Q: The target is chloramphenicol acetyltransferase from Notoacmeibacter sp.

Target sequence: MTDNPVTLIDPANWERAGQYRLFSTYAHPQYAITARIDVTRLLTVLKPAGIQPATACMYALGTAANVIPAFRHRLRADGMVAEFARADISSTVALPGGGFAFSEITYDPDFPRFAANCRKATQEAQAHAELKPNSGDLNRFIFLTCTPWTDFTALNNAWRGPDDCIPRIAWGRFTEDGNGRHSMAVSVEVHHALVDGEHVGRYFQEAQTALDAIKAPQAG

Starting minibinder sequence: PKFDSNTKLTPEEKANMMAMLKQYKMQNYGTSDGMTKDDLIEALKYKYGDDAEISDEFLDFLLS

Structure prediction before any mutation:
């Protein structure tokens, strides 16, 4: 298992102490922002070159969470904030027998290694033949899913309660605008004690950058 | 893994497998309309490995 050390932040000495205290009193501190990501290069260049679009989307959305510390912050029962060195990805895969299983993907900034991790996680999830709880510390994850049937304009997730702080990110159906541009909706739903709107704004910029930085494989 | 005439699936198991393979196509192509044998092969190899052996008889069975 890859090492994922945790650094503790004392909220009393944190620049976000006020936001932390305010939103920790809310019954419903989670909020969502939906915006679009351009997937034109993904679908017109990378996909024909052999890149699986779903893997590229998980890479871009996972990379954005990994480069922005706020997306790796978690509430602790003792009142401290944990910062994980890495956010791994918990997603879902359909099972051949029906239903779904959790796909637990180790994040890697090297796209080819990340893609291999996605395939391994899919095959491991299918080997269980039934839904099992996520392994280990759930706080190491972002929850990432594809809703490929819907070009959504808004999406809100179910939350277990006010202390549930694991970011939930979803991408939707690929659509074309009639001018050759392709896009997808992305929903980012986060805990306001840990994540502000400017962090979410940066998240969309970093996700777009990461998607566009994936290299097309050379002819082999 | 082998997917051939010896791979026995109940009607329910067949429907579930097809649903899984269609979801793969939706996630990567934006539609599951017009599932072809090539679509099935791509999805099966992604899920079970590039070394998966997939017979034409099994593909006919899935599409029947």

A: All structures and binding changes here are computed predictions, not laboratory measurements.

Q: The first design combines Asn16→Leu, Met26→Trp and Tyr48→Leu. In the binder's first helix, Asn16 hydrogen-bonds to the target's Gly97 backbone, and Met26 rests on target Pro148 and Trp149. Tyr48, in the second helix, grazes target Pro96, Gln123 and Gln126. What happens?

A: It ranks far lower than the starting sequence. The binder cannot be placed reliably, so the new contacts are unknown, and no single replacement can be blamed.

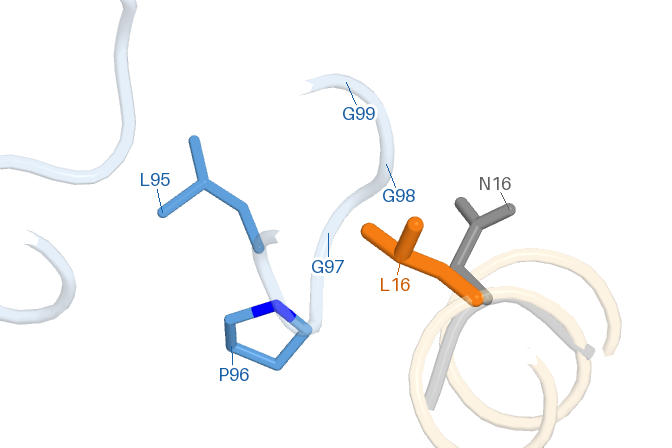
Asn16→Leu is overlaid on the parent's pose near target Gly97 and Gly98, with the old side chain gray, the new one orange and target residues blue. Throughout, dashed lines are the polar contacts of just the one model drawn; the text goes by what most predictions agree on, which may be fewer bonds.

Q: What about Met17→Leu alone? This first-helix methionine makes a backbone-to-backbone hydrogen bond with target Pro96.

A: The design comes out far behind in the prediction, with no dependable binding geometry. Leucine offers the same backbone groups, so that bond does not explain the loss.

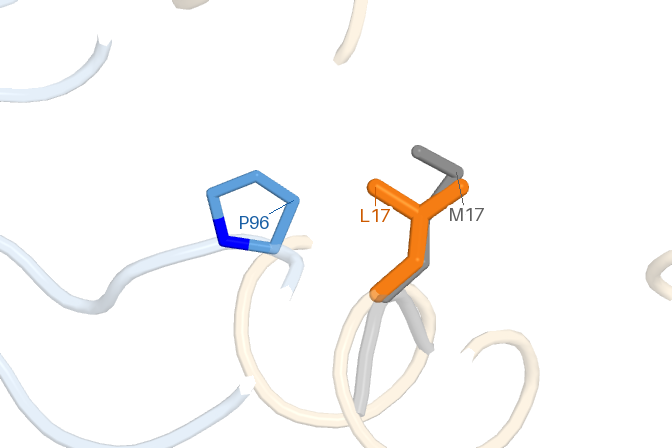
Met17→Leu is superimposed on the parent's pose beside target Pro96.

Q: Further along that helix, Tyr24 lies against target Gln52 and hydrogen-bonds to it. How does Tyr24→Ile fare?

A: It is predicted to bind much more weakly, and its placement is uncertain. Isoleucine is shorter and has no hydroxyl, so it probably cannot engage the glutamine as tyrosine does.

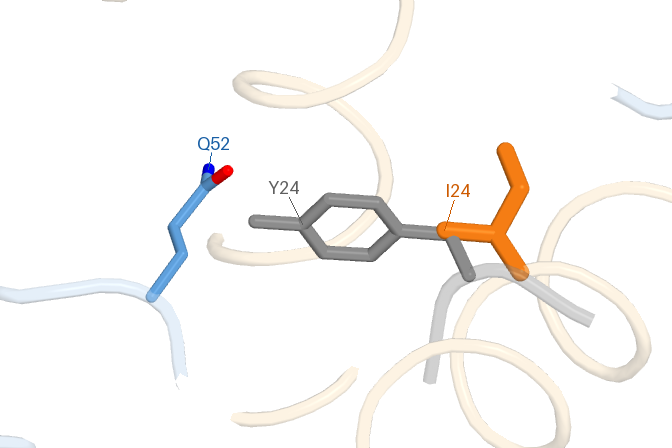
Tyr24→Ile is shown with target Gln52.

Q: Glu13→Arg reverses a charge in the first helix, where the glutamate just brushes target Pro96. Does it matter?

A: The design ranks higher and becomes the parent sequence. Arg13 only skims target Pro96 and Gly97, so direct contacts do not account for the gain.

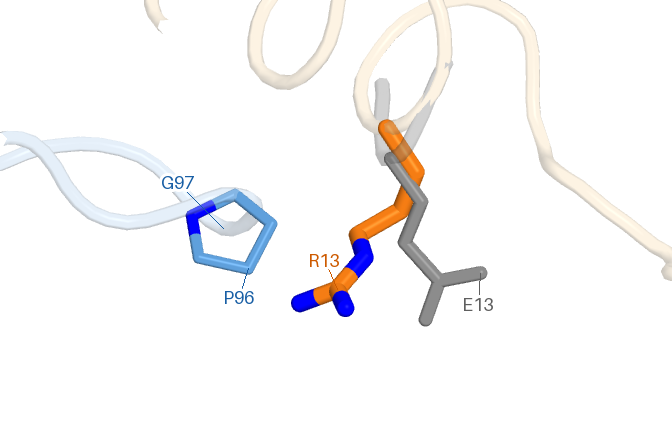
Glu13→Arg appears beside target Pro96 and Gly97.

Q: In the second helix, Tyr46 sits against target Gln52, Arg119 and Thr122, and its backbone hydrogen-bonds to target Gln123. What does Tyr46→Trp do?

A: It is far inferior by the score, with no trustworthy pose. The larger ring may be hard to accommodate with this parent's surrounding residues.

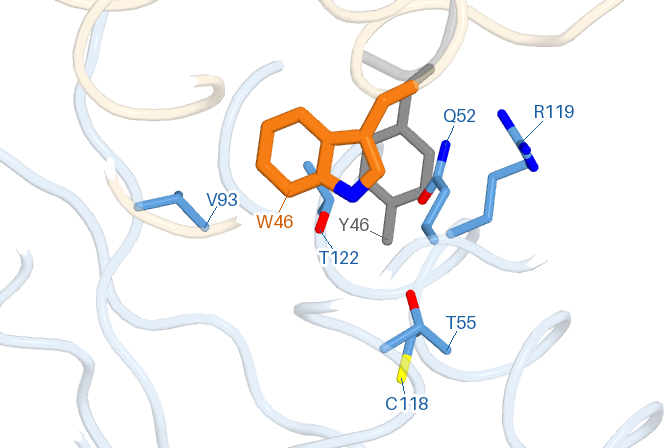
Tyr46→Trp is drawn among target Gln52, Arg119 and Thr122.

Q: Next door, the binder's Lys47 leans on target Gln126 and hydrogen-bonds to it through both backbone and side chain. What about Lys47→Tyr?

A: It ranks about level, so the parent sequence stays. The tyrosine lies against target Val93, Thr122 and Gln126. Meanwhile, binder Lys45 loses its backbone bond to target Arg119, and binder Tyr46 loses its packing on that arginine and its bond to target Gln123. The ring's new packing may roughly offset the lost interactions.

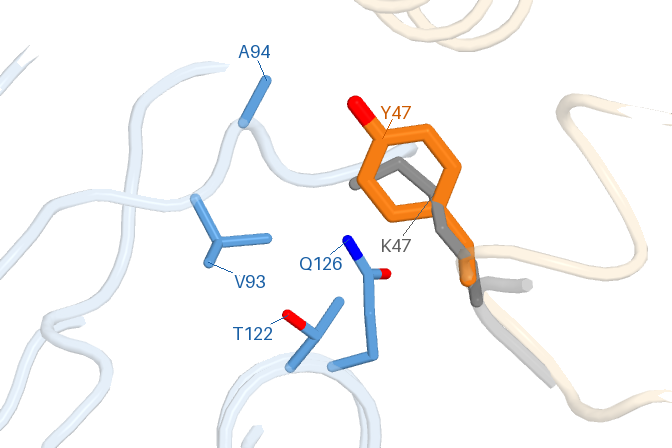
The binder's Lys47→Tyr is shown with target Val93, Thr122 and Gln126.

Q: And Tyr48→Lys, where the tyrosine has only glancing contact with target Pro96, Gln123 and Gln126?

A: That design comes out behind in the prediction. Lys48 gains a hydrogen bond to target Gln126, but the backbone of binder Lys47 loses its own. The adjacent lysines may compete for the same partner.

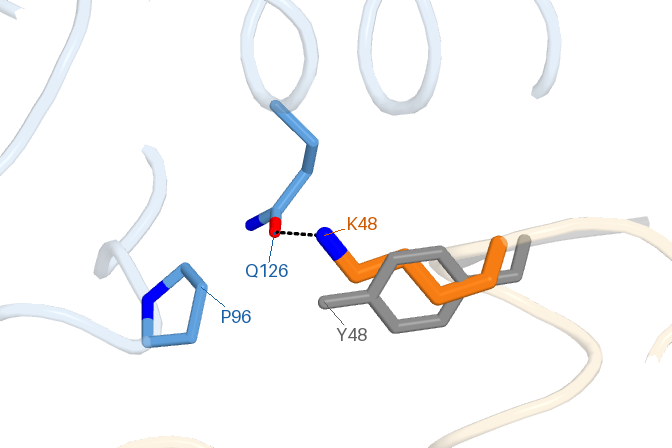
Tyr48→Lys appears with target Pro96 and Gln126.

Q: Back in the first helix, Met20 lies across target Ala94, Leu95 and Pro96. How does Met20→Tyr compare?

A: It ranks far lower, and no reliable complex emerges. A flexible methionine can mold itself to this nonpolar stretch, which a rigid ring probably does less well.

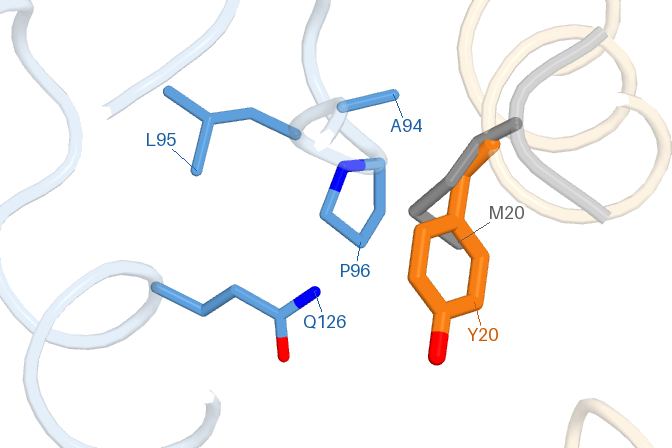
Met20→Tyr is drawn beside target Ala94, Leu95 and Pro96.

Q: What if Tyr46→Arg replaces the ring that meets target Gln52, Arg119 and Thr122?

A: Predicted binding is much weaker, with the pose unresolved. Arginine gives up the aromatic surface and could bring a positive charge close to target Arg119, either of which might hurt.

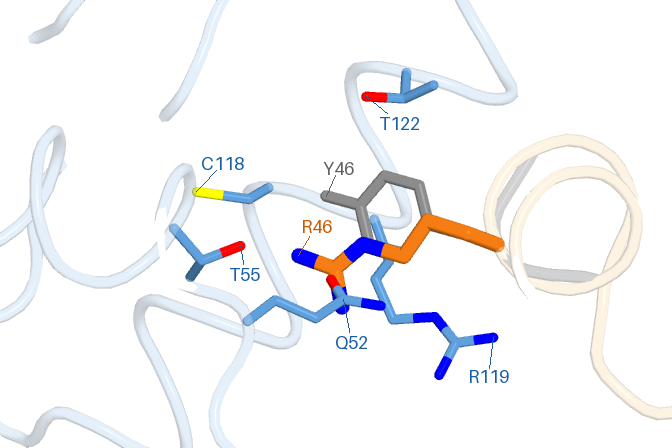
Tyr46→Arg is laid onto the parent's pose near target Gln52, Arg119 and Thr122.

Q: Met20→Ile changes the side chain facing target Ala94, Leu95 and Pro96 to a branched one. What is the result?

A: This design falls far behind in the prediction and has no convincing placement. Being nonpolar is apparently not enough. Since tyrosine also fares poorly, the site seems to suit methionine's long, unbranched shape.

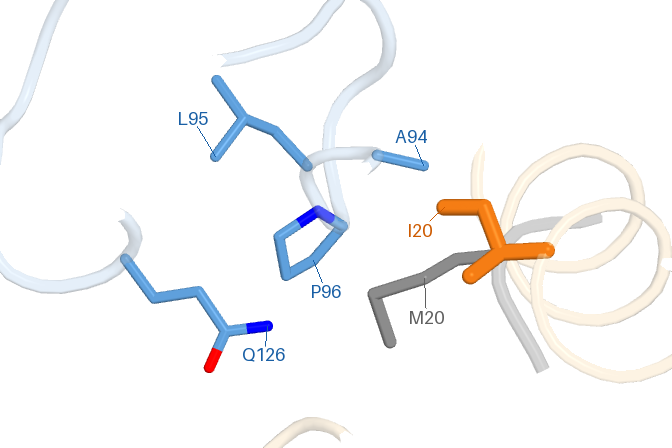
Met20→Ile is shown with target Ala94, Leu95 and Pro96.

Q: Late in the first helix, Gln27 contacts target Cys146 and Pro148. What follows from Gln27→Met?

A: The design is predicted to bind more tightly, so Met27 joins Arg13 in the parent sequence. It keeps those contacts and also reaches target Ala54. These neighbors are largely nonpolar, so a thioether likely suits them better than an amide, which is costly to remove from water.

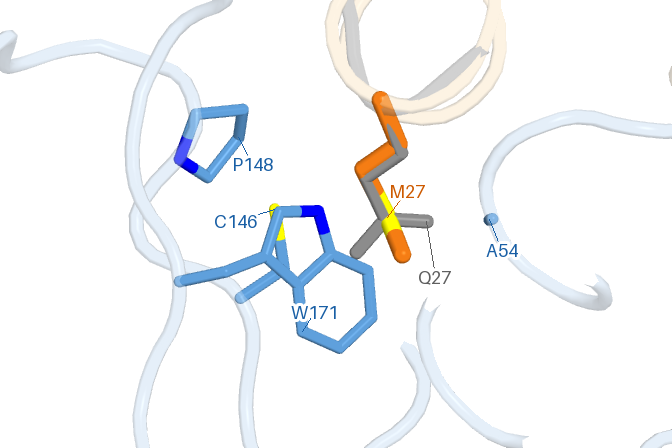
Gln27→Met appears among target Ala54, Cys146 and Pro148.

Q: Now Asn16→Lys, Lys47→Tyr and Tyr48→Lys come together. Binder Asn16 contacts target Gly97 and Gly98, binder Lys47 bonds to target Gln126, and Tyr48 lightly touches that glutamine. How does the combination do?

A: It is superior by the score, and all three enter the parent sequence. Lys16 rests on the glycines without asparagine's hydrogen bond, Tyr47 covers target Val93 and Gln126, and Lys48 hydrogen-bonds to Gln126. Binder Lys45 and Tyr46 lose contacts with target Arg119, and Tyr46 loses a hydrogen bond to target Gln52.

Neither second-helix replacement helps alone in the earlier parent. Together they may divide the work, one packing and the other bonding, but Lys16 or the presence of Met27 could also matter.

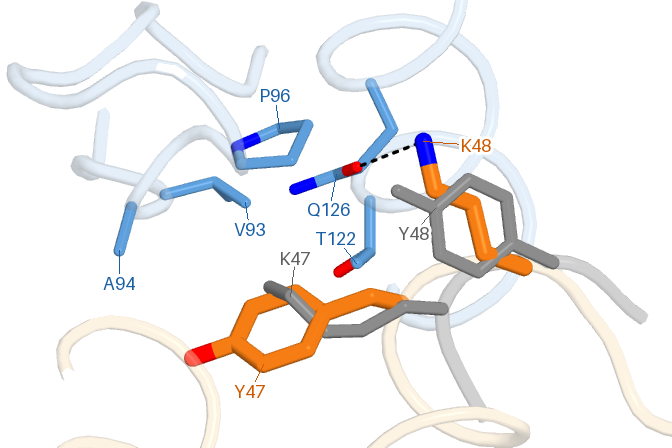
The binder's Lys47→Tyr and Tyr48→Lys are drawn with target Val93 and Gln126.

Q: What about Met26→Gln, Asn28→Tyr and Tyr29→Ala, at the end of the first helix? Met26 now touches target Pro148 and Arg173. Asn28 fits against target Gln52 and Pro53 and bonds to the target's Ala54 backbone, while Tyr29 hydrogen-bonds to the target's Lys47.

A: The design ranks far lower, and its binding mode is unclear. Crowding at position 28 or lost packing at 26 and 29 are plausible causes, but they cannot be separated.

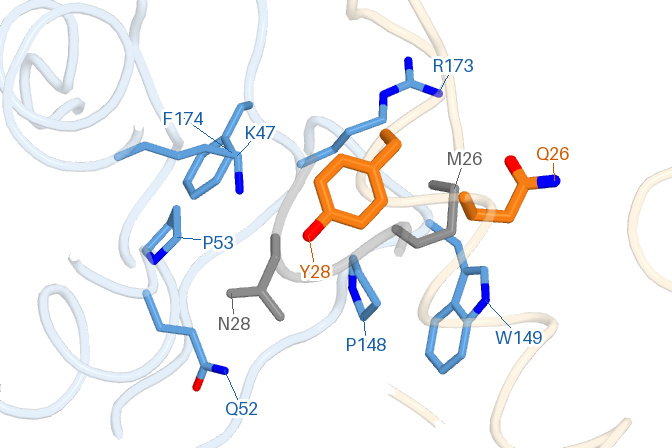
Asn28→Tyr and Met26→Gln are overlaid on the parent's pose near target Gln52, Pro53, Pro148 and Arg173.

Q: Glu42, in the second helix, only just reaches the target's Lys47. What does Glu42→Tyr bring?

A: It is predicted to bind far more weakly. Tyr42 finds no lasting partner, while binder Tyr24 loses its hydrogen bond to target Gln52 and binder Asn28 its packing there. The effect may be indirect, through a shift in how the helices sit.

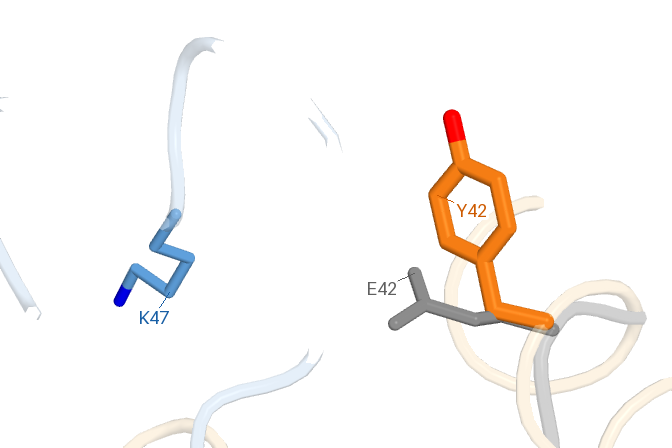
Glu42→Tyr is shown with the target's Lys47.

Q: Another design has Tyr46→Trp, Lys48→Tyr and Ala52→Val. Tyr46 now rests on target Gln52 and Thr122, Lys48 bonds to target Gln126, and the binder's Ala52 is in a loop without consistent target contact. Where does it land?

A: It is about even by the score, and the parent sequence is kept. Trp46 meets the same partners, Tyr48 gives up the hydrogen bond, and Val52 stays unengaged. Binder Lys16 gains a bond to the target's Gly97 backbone. Tryptophan's earlier penalty therefore seems to depend on the surrounding sequence.

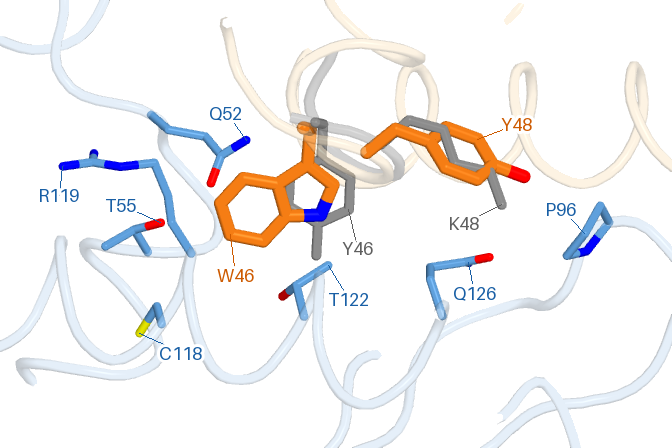
Tyr46→Trp and Lys48→Tyr appear with target Gln52, Thr122 and Gln126.

Q: How about Lys16→Phe, Tyr29→Arg and Tyr47→Ala? On the target, the first of these positions contacts Gly97 and Gly98, the second Lys47, and the third Val93 and Gln126.

A: The design comes out far behind in the prediction, without a credible docking position. Alanine removes a packing ring, arginine may repel the target's lysine, and phenylalanine may crowd the glycines, though none is tested alone.

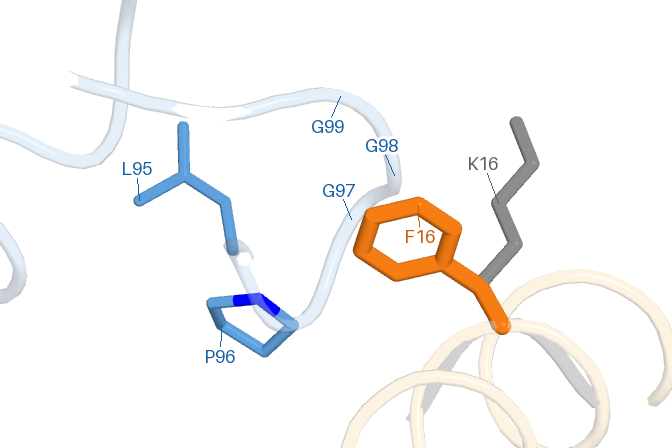
Lys16→Phe is superimposed on the parent's pose beside target Gly97 and Gly98.

Q: Lys25, in the first helix, has no persistent contact with the target. What does Lys25→Asn do?

A: It ranks lower and is not kept. Asn25 has no regular target partner either, so contacts offer no explanation. Asparagine is a poorer helix former than lysine and may destabilize this helix.

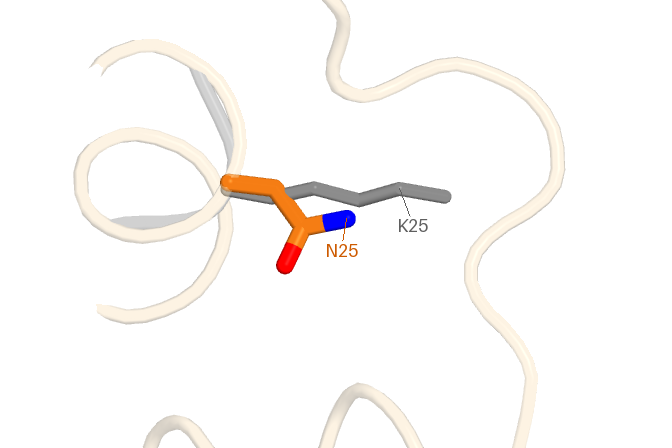
Lys25→Asn is shown with no target residue near enough to draw.

Q: Which design is best overall?

A: The one carrying Glu13→Arg, Asn16→Lys, Gln27→Met, Lys47→Tyr and Tyr48→Lys. It ranks far higher than the start, and its interface is predicted with confidence.

Its sequence is: PKFDSNTKLTPERKAKMMAMLKQYKMMNYGTSDGMTKDDLIEALKYYKGDDAEISDEFLDFLLS

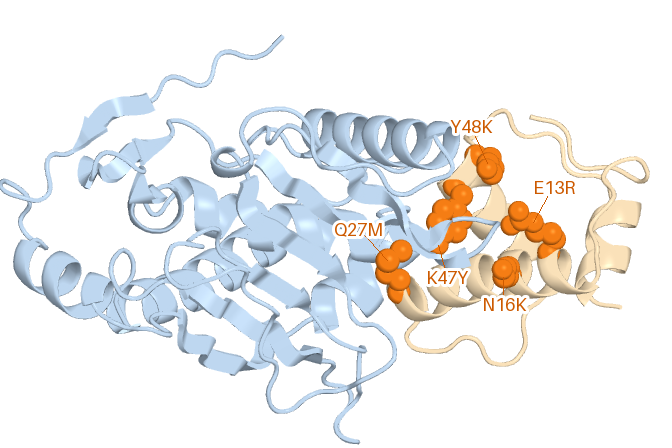
The whole final complex shows the target in pale blue and the binder in pale orange, with side chains that differ from the start as orange spheres.

Q: What does this target want from a binder?

A: In the first helix, the predictions favor flexible nonpolar side chains: Met20 on target Ala94, Leu95 and Pro96, and Met27 on target Cys146 and Pro148. They also favor a hydrogen-bonding Tyr24 at target Gln52. Binder Met26, Asn28 and Tyr29 extend this surface, though their individual importance is unresolved.

In the second helix, they favor an aromatic ring at position 46 against target Gln52 and Thr122. Alongside Lys16, they prefer Tyr47 packing on target Val93, with Lys48 bonding to target Gln126.

They argue against isoleucine or tyrosine at binder position 20, isoleucine at 24 and arginine at 46. They also favor keeping the binder's Arg13, Met17, Lys25 and Glu42, so a side chain with little target contact is not necessarily free to change.